User: The target is a C-type lectin domain-containing protein from Aspidochirotida. The site puts acidic side chains, which are costly to pull out of water, beside nonpolar ones, which favor burial. How can a nanobody accommodate both?

Target: MYDRLTAEPADVATMRDTCEDVGPIKFGDSGAFIGLAYLADIQSMEENDFVSEMVAGGSRAWIGAEKDVSSFYWIRDSESDKVEVSFTNWKFNEPNDKDGSEDCVEINRGPPGKWNDLLCSRKLPGVCKYNITAYTASRKD

Starting nanobody: EVQLVESGGGLVQTGDSLRLSCAASGSSISGKFVAWFRQAPGKQRELVARVSRRDNTKYADFAKVRFTISRDTAKQTVYLQMSSLRPEDTAVYYCAVLTLDPPYWGQGTQVTVSS

Co-folded model of the target and the binder:
């Protein structure tokens, strides 16, 4: 898998489109395509440290979790394919959105690698994650 | 699993218009990233236009004045309306649905623009 920090800050809805536009561009000379990129999910502390340090460089950034009712979900392919968040790295006393308005998640606000819930309308760069799957149908027998 | 069949290509003259259609079956294209690509002889396949999963459109620079992409979810069809066609638009045009997995491609429809 490859992860990439976007150059321009945007709200979460815009960032999801931005990630998708980065992904469908031609990859390599063979015409192979990697699947769409998406706002990153994080499944382990090792991945969290990689995203925080190596991809985001300690910068505040959107990650792909969103709140639905009382639970947080990774939204990767579509709303119908969302997966409930199991690994978390919340900042102390987070999430604490008492009025239900902070439905999106950032990494690196304050302590490195820690997550914070935030208004989805705020503008941050985003971490886009790629599925590394080569599509070679044009070369299949 | 989605199958895509393009139609509407052909031989036309410079300045003509064409409307390409991409009929989708198997799965709904609602809320999907759908796109038109083209490939001229000896060149790599290039993005012409796309509709994002949130219904926002975007165009390659060569297309943004002359071409319009649209999606009709009731008919499960993606369209590319092309106007003011030029010989450099000659290519095979491919409809695609991009996912987190490898893309679904149609087999393509040839557009040839004579001078």
């Amino acid at each position: 898998m490859y992860d990439r920090l976007t150059a321009e800050p945007a709200d979460v809805a815009t960032m999801r489109d931005t990630c998708e536009d980065v992904g469908p561009i031609k990859f390599g000379d063979s015409g192979a395509f990697i699947g769409l990129a998406y706002l990153a999910d994080i499944q382990s502390m090792e991945e969290n440290d990689f995203v925080s340090e190596m991809v985001a460089g300690g910068s505040r950034a959107w990650i792909g979790a969103e709140k639905d009712v009382s639970s947080f979900y990774w939204i990767r392919d579509s709303e119908s394919d969302k997966v409930e968040v199991s690994f978390t790295n919340w900042k102390f006393n987070e999430p604490n959105d008492k009025d239900g308005s902070e439905d999106c998640v950032e990494i690196n606000r304050g302590p490195p690698g820690k997550w914070n819930d935030l208004l989805c309308s705020r503008k941050l760069p985003g971490v886009c994650k790629y599925n590394i799957t080569a599509y070679t149908a044009s070369r299949k027998d | 699993e989605v199958q895509l069949v393009e139609s509407g290509g052909g031989l036309v003259q410079t300045g003509d218009s064409l409307r390409l259609s991409c009929a989708a079956s198997g799965s709904s294209i609602s809320g999907k990233f759908v796109a038109w690509f083209r490939q001229a002889p000896g060149k790599q396949r290039e993005l012409v236009a796309r509709v994002s999963r949130r219904d926002n459109t975007k165009y390659a620079d060569f297309a943004k004045v002359r071409f319009t992409i649209s999606r009709d979810t009731a008919k499960q069809t993606v369209y590319l309306q092309m106007s003011s066609l030029r010989p450099e638009d000659t290519a095979v045009y491919y409809c695609a649905v991009l996912t987190l997995d490898p893309p679904y491609w149609g087999q393509g429809t040839q557009v040839t623009v004579s001078s």

Expert: Every structure and binding outcome here is computed, with no experiment behind it. Numbering is sequential along each chain and follows no antibody scheme.

In the starting model, the binder's CDR2 loop faces the target's acidic Asp17, Glu20 and Asp21, on a helix, and Asp77, in a loop. CDR3 lies against the target's Phe33, Leu36 and Tyr38. The binder has its own Phe33, in CDR1.

User: The binder's Phe33 rests on target Glu20 and Leu36, and its Arg50 in CDR2 forms a salt bridge with target Asp21. Does Phe33→Ile + Arg50→Glu improve affinity?

Expert: No, predicted affinity drops. The variant has no reliable pose, so its contacts are unknown. Glutamate would put a negative charge near target Asp21, and isoleucine offers less surface than a ring, but either swap could be responsible.

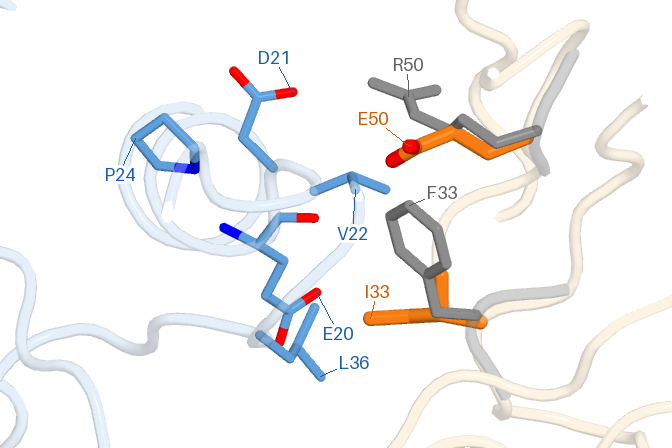
Phe33→Ile + Arg50→Glu near target Glu20, Asp21 and Leu36, with old side chains gray, new ones orange and target residues blue. These views use one predicted model apiece and draw its polar contacts as dashes; the description keeps to bonds found in a majority of the models.

User: The binder's Arg53 in CDR2 pairs with target Glu20 and hydrogen-bonds to the backbone of Arg76 and Asp77. Its Thr99 in CDR3 bonds backbone to backbone with target Leu36. Is Arg53→Asp + Thr99→Phe bad news for binding?

Expert: Yes, the prediction is very bad news, and no dependable pose emerges. Aspartate probably repels the nearby acids, while a bulky ring might disrupt the backbone pairing. The two effects cannot be separated.

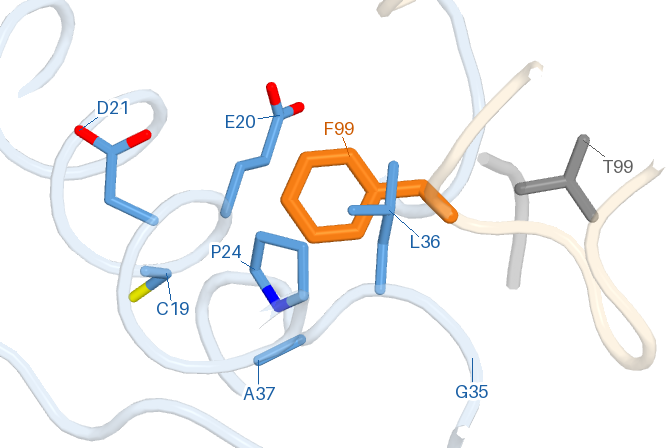
Thr99→Phe, with the variant laid onto the earlier pose, near target Glu20, Pro24 and Leu36.

User: The binder's Lys58 in CDR2 also makes a salt bridge with target Asp21. How would binding shift with Lys58→Tyr?

Expert: It is predicted to weaken. The binder's placement becomes uncertain, but tyrosine cannot replace the positive charge, which suggests that this salt bridge matters even with the binder's Arg50 available to the same acid.

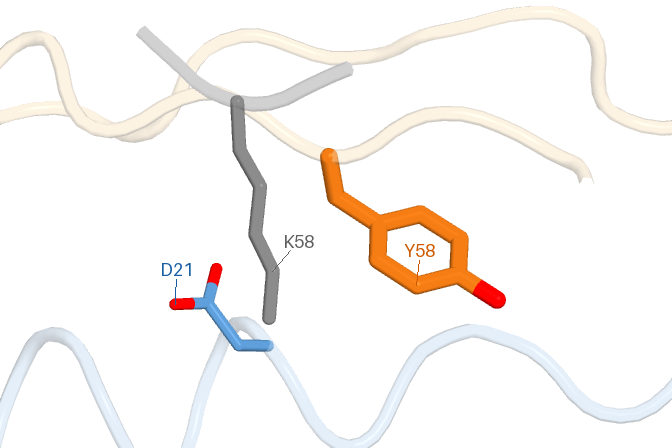
Lys58→Tyr beside target Asp21.

User: In CDR3, the binder's Pro103 leans on target Phe33. What consequence does Pro103→Phe have?

Expert: Essentially none; predicted binding is about the same. The new ring touches target Pro24, Phe33 and Gly35, but the pose shifts and the binder's Leu100 loses contact with target Leu36. Gains and losses may cancel. The starting sequence remains the working design.

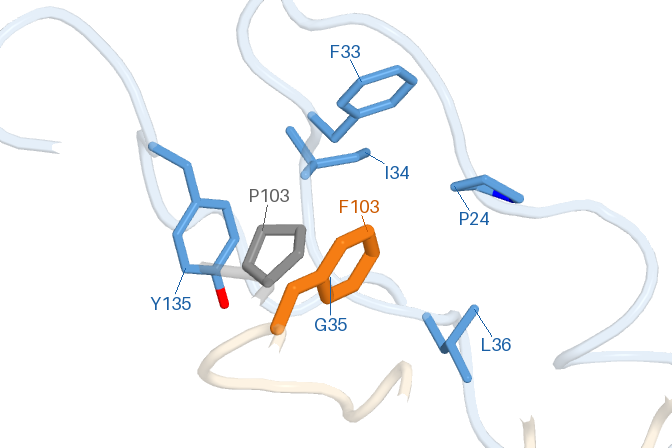
Pro103→Phe among target Pro24, Phe33 and Gly35.

User: The binder's Arg54 in CDR2 lies against target Arg16 and Asp17, with salt bridges to Asp17 and Glu20. Does Arg54→Gly retain, exceed or fall short of the working design's binding?

Expert: It falls short in the prediction, without a well-defined pose. Glycine removes the side chain and loosens the backbone, so lost charge pairing, lost packing and extra flexibility could all contribute.

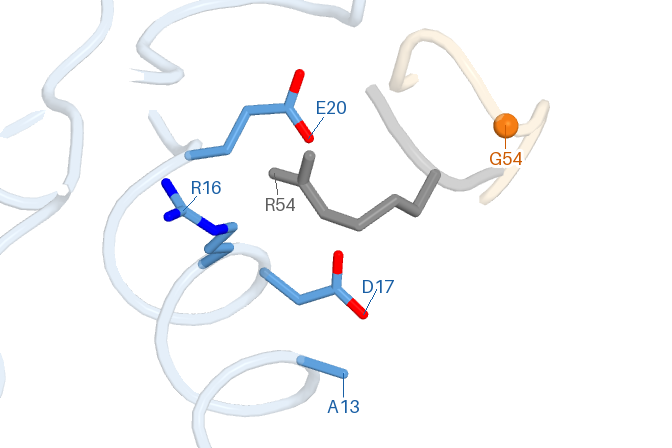
Arg54→Gly near target Arg16, Asp17 and Glu20.

User: Does Arg54→Tyr, which puts a large side chain in place of that same partner of target Asp17 and Glu20, improve affinity?

Expert: No, computed affinity drops, and again no pose can be trusted. Since both a tiny and a large neutral residue do worse, arginine's charge is probably what this position supplies.

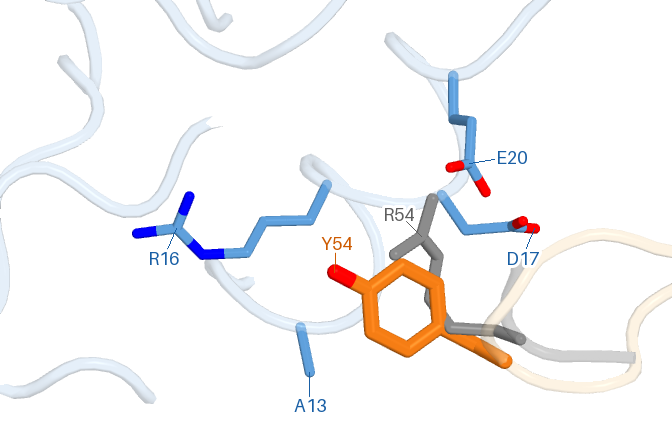
Arg54→Tyr near target Ala13, Arg16, Asp17 and Glu20.

User: The binder's Arg53 reaches target Glu20, Arg76 and Asp77, and its Pro103 touches target Phe33. Is Arg53→Lys + Pro103→Ala bad news?

Expert: No, it is good news for predicted binding, and this variant becomes the working design. Lys53 forms salt bridges with both target Glu20 and Asp77, giving up arginine's backbone hydrogen bonds. Ala103 only grazes target Phe33, and the binder's Leu100 comes off target Leu36. Bridging the acids may explain the gain, though removing proline could also help CDR3 settle.

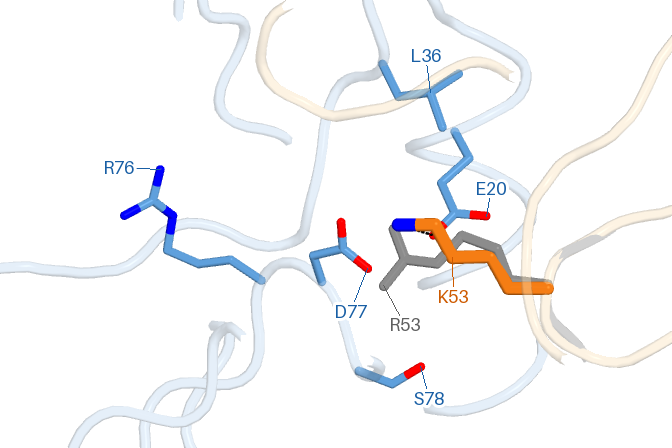
Arg53→Lys near target Glu20, Arg76 and Asp77.

User: The binder's Lys32 in CDR1 has no consistent target contact, while its Thr99 holds the backbone bond to target Leu36. How would binding shift with Lys32→Tyr + Thr99→Ser?

Expert: It is expected to weaken sharply. No reliable pose is available to explain why. Serine can make the same backbone bond, but threonine's branching may help hold the loop in shape, and losing lysine may reduce general attraction to an acidic site.

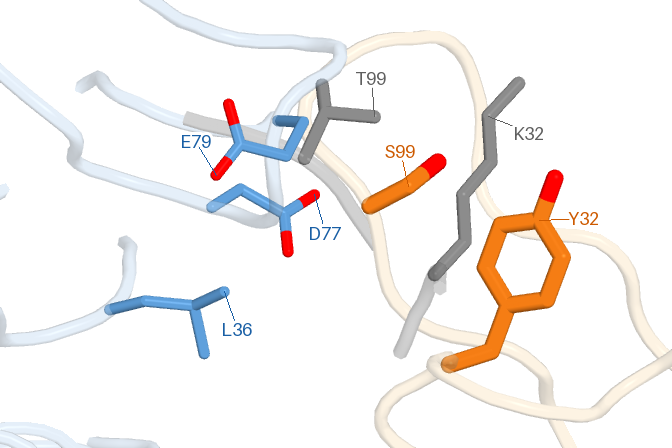
Lys32→Tyr + Thr99→Ser with target Leu36, Asp77 and Glu79.

User: The binder's Ser28 in CDR1 makes no lasting contact, and its Ala103 just brushes target Phe33. What does Ser28→Thr + Ala103→Ile do to binding?

Expert: Modelled binding becomes weaker, and the pose is unresolved. Size alone is a poor explanation, since phenylalanine is tolerated at 103 in the starting design. Isoleucine's branching may fit badly, or the CDR1 swap may be responsible.

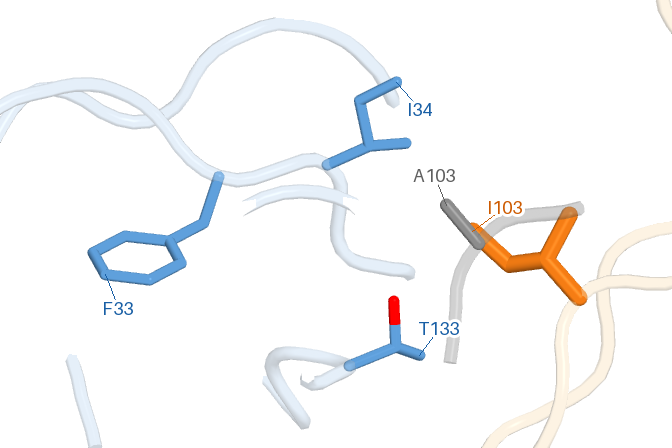
Ala103→Ile near target Phe33, Ile34 and Thr133.

User: The binder's Phe33 still sits against target Glu20 and Leu36. Does Phe33→Tyr retain, exceed or fall short of the working design's binding?

Expert: It exceeds it by a wide predicted margin and is carried forward. Tyr33 keeps those contacts, adds packing against target Pro24 and hydrogen-bonds to Asp21. Tyrosine probably suits this boundary because its ring covers nonpolar surface while its hydroxyl can donate a hydrogen bond to a carboxylate.

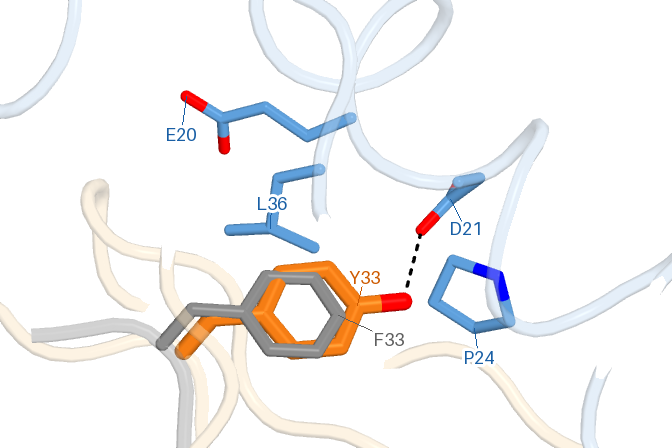
Phe33→Tyr among target Glu20, Asp21, Pro24 and Leu36.

User: In this working design, neither Gly31 in CDR1 nor Pro102 in CDR3 touches the target consistently. Does Gly31→Lys + Pro102→Gly improve affinity?

Expert: Yes, predicted affinity improves, and both swaps are kept. Lys31 finds no stable partner, and Gly102 only skims target Phe33, Ile34 and Gly35, so contacts explain little. Longer-range attraction from lysine or a more adaptable CDR3 are both possible.

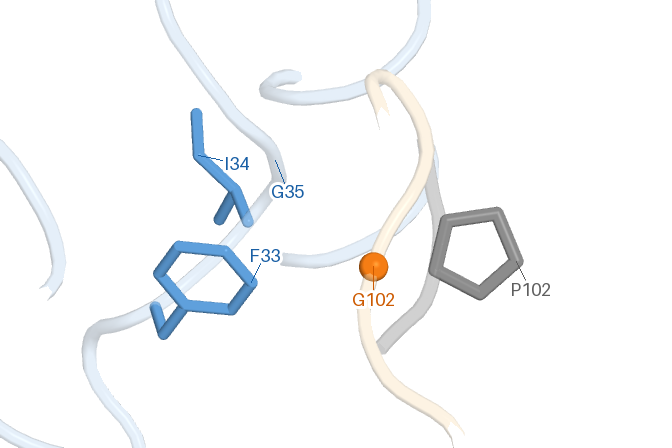
Pro102→Gly beside target Phe33, Ile34 and Gly35.

User: The binder's Leu98 in CDR3 now nestles against target Pro24, Phe33 and Leu36. Is Leu98→Ile bad news?

Expert: No, the prediction is good news, and Ile98 joins the working design. It keeps target Pro24 and Leu36 and trades Phe33 for Ile34. The binder's framework Phe37 also gains target Pro24, Phe27 and Ile34, while losing Gly28. Leucine and isoleucine are the same size, so moving the branch point probably lets the nonpolar surfaces fit more closely.

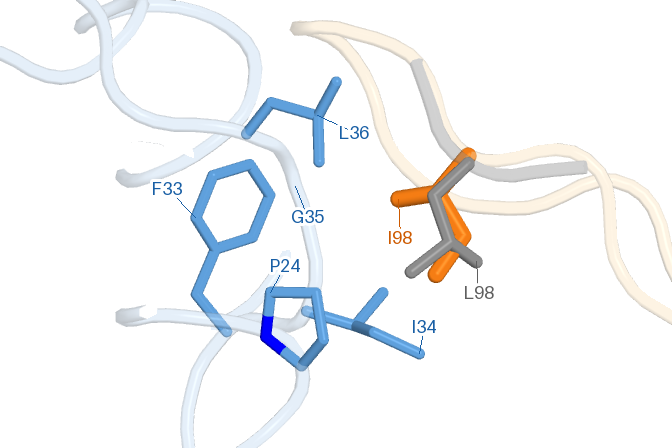
Leu98→Ile among target Pro24, Phe33, Ile34 and Leu36.

User: In CDR2, the binder's Ser52 hydrogen-bonds to target Asp17. Its Arg54 lies along target Ala13 and Arg16 and pairs with Asp17 and Glu20. How would binding shift with Ser52→Arg + Arg54→His?

Expert: It is predicted to weaken greatly. Arg52 takes over the salt bridges to target Asp17 and Glu20, but His54 holds no steady contact and the pose moves. The binder's Tyr33 loses target Glu20, and its Phe37 loses Pro24 and Ile34. Reaching the same acids from a different position may pull the rest of the interface out of register, though neither swap is isolated.

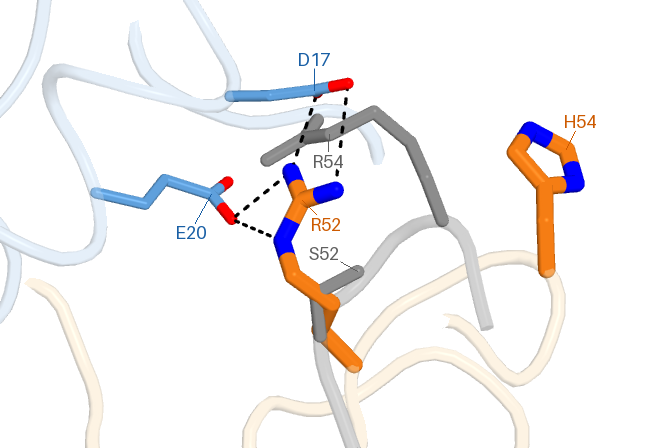
Ser52→Arg + Arg54→His near target Asp17 and Glu20, with the old binder laid onto the new pose.

User: The binder's Arg50 pairs with target Asp21, and its Lys53 with Glu20 and Asp77. What consequence does Arg50→His + Lys53→Tyr have?

Expert: Computed binding becomes much weaker. In a shifted pose, His50 touches target Asp21 and Val22, and Tyr53 lies along target Ile75 through Glu79, but neither forms a salt bridge. The binder's Tyr33 also loses its hold on target Asp21 and Pro24. The new packing apparently cannot make up for the lost charge pairs and displaced contacts.

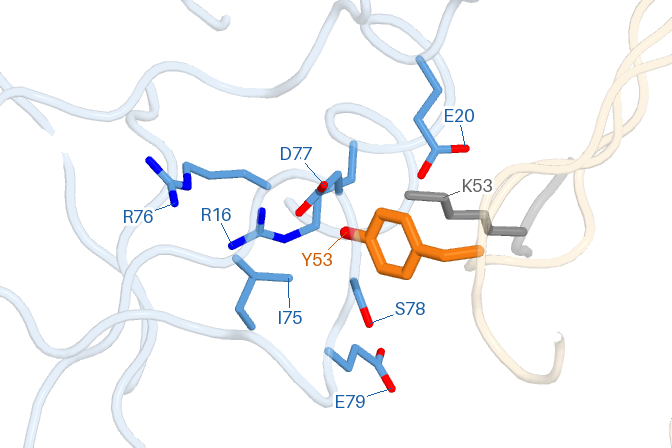
Lys53→Tyr near target Glu20 and the stretch from Ile75 to Glu79.

User: Besides its salt bridges, the binder's Lys53 packs against target Glu20 and hydrogen-bonds to the backbone of Asp77. Does Lys53→Arg retain, exceed or fall short of the working design's binding?

Expert: It falls short in the prediction, so lysine stays. Arginine keeps the salt bridges and adds contacts, including with target Leu36 and the backbone of Arg76, so the contacts do not explain the loss. Lysine's compact charged tip may fit better between the acids. This single swap suggests that lysine contributes to the earlier gain from Arg53→Lys + Pro103→Ala, although the background differs.

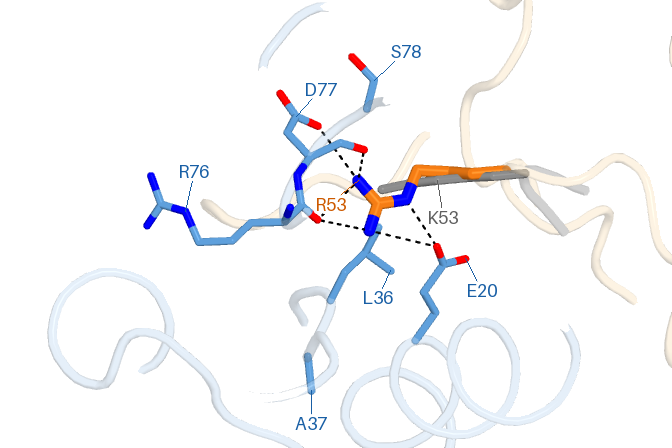
Lys53→Arg near target Glu20, Leu36, Arg76 and Asp77.

User: Which design comes out best overall?

Expert: The one carrying Gly31→Lys + Phe33→Tyr + Arg53→Lys + Leu98→Ile + Pro102→Gly + Pro103→Ala. Its predicted binding is far better than the start's, and its interface is modelled with confidence.

Final nanobody: EVQLVESGGGLVQTGDSLRLSCAASGSSISKKYVAWFRQAPGKQRELVARVSKRDNTKYADFAKVRFTISRDTAKQTVYLQMSSLRPEDTAVYYCAVITLDGAYWGQGTQVTVSS

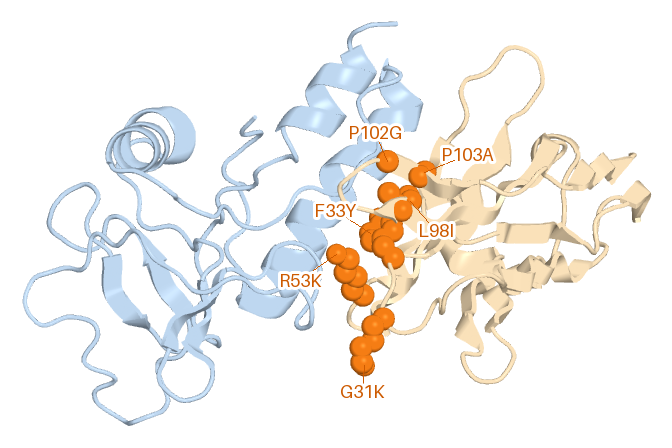
The whole final complex, with the target pale blue, the binder pale orange and side chains that differ from the start as orange spheres.

User: What does this target want from a binder?

Expert: The predictions favor well-placed positive charges in CDR2: Arg50 and Lys58 for target Asp21, Arg54 for Asp17 and Glu20, and lysine rather than arginine at 53, between Glu20 and Asp77. Where those acids meet nonpolar surface, they favor tyrosine at binder position 33, which both packs and hydrogen-bonds.

On the nonpolar side, shape appears to matter. The binder's Ile98 and framework Phe37 and Trp105 together cover target Pro24, Phe27, Ile34 and Leu36, while its Thr99 pairs with the Leu36 backbone and its Leu100 reaches Tyr38. The binder's Lys31, Gly102 and Ala103 belong to improved variants, but their individual value is unknown.

The predictions argue against neutralizing, reversing or relocating the CDR2 charges, and suggest caution at Thr99, whose swaps appear only in pairs that fare very poorly. They also discourage adding bulk just to gain contacts: the clearest gains come from small changes, an added hydroxyl or a moved branch, that leave the salt bridges in place.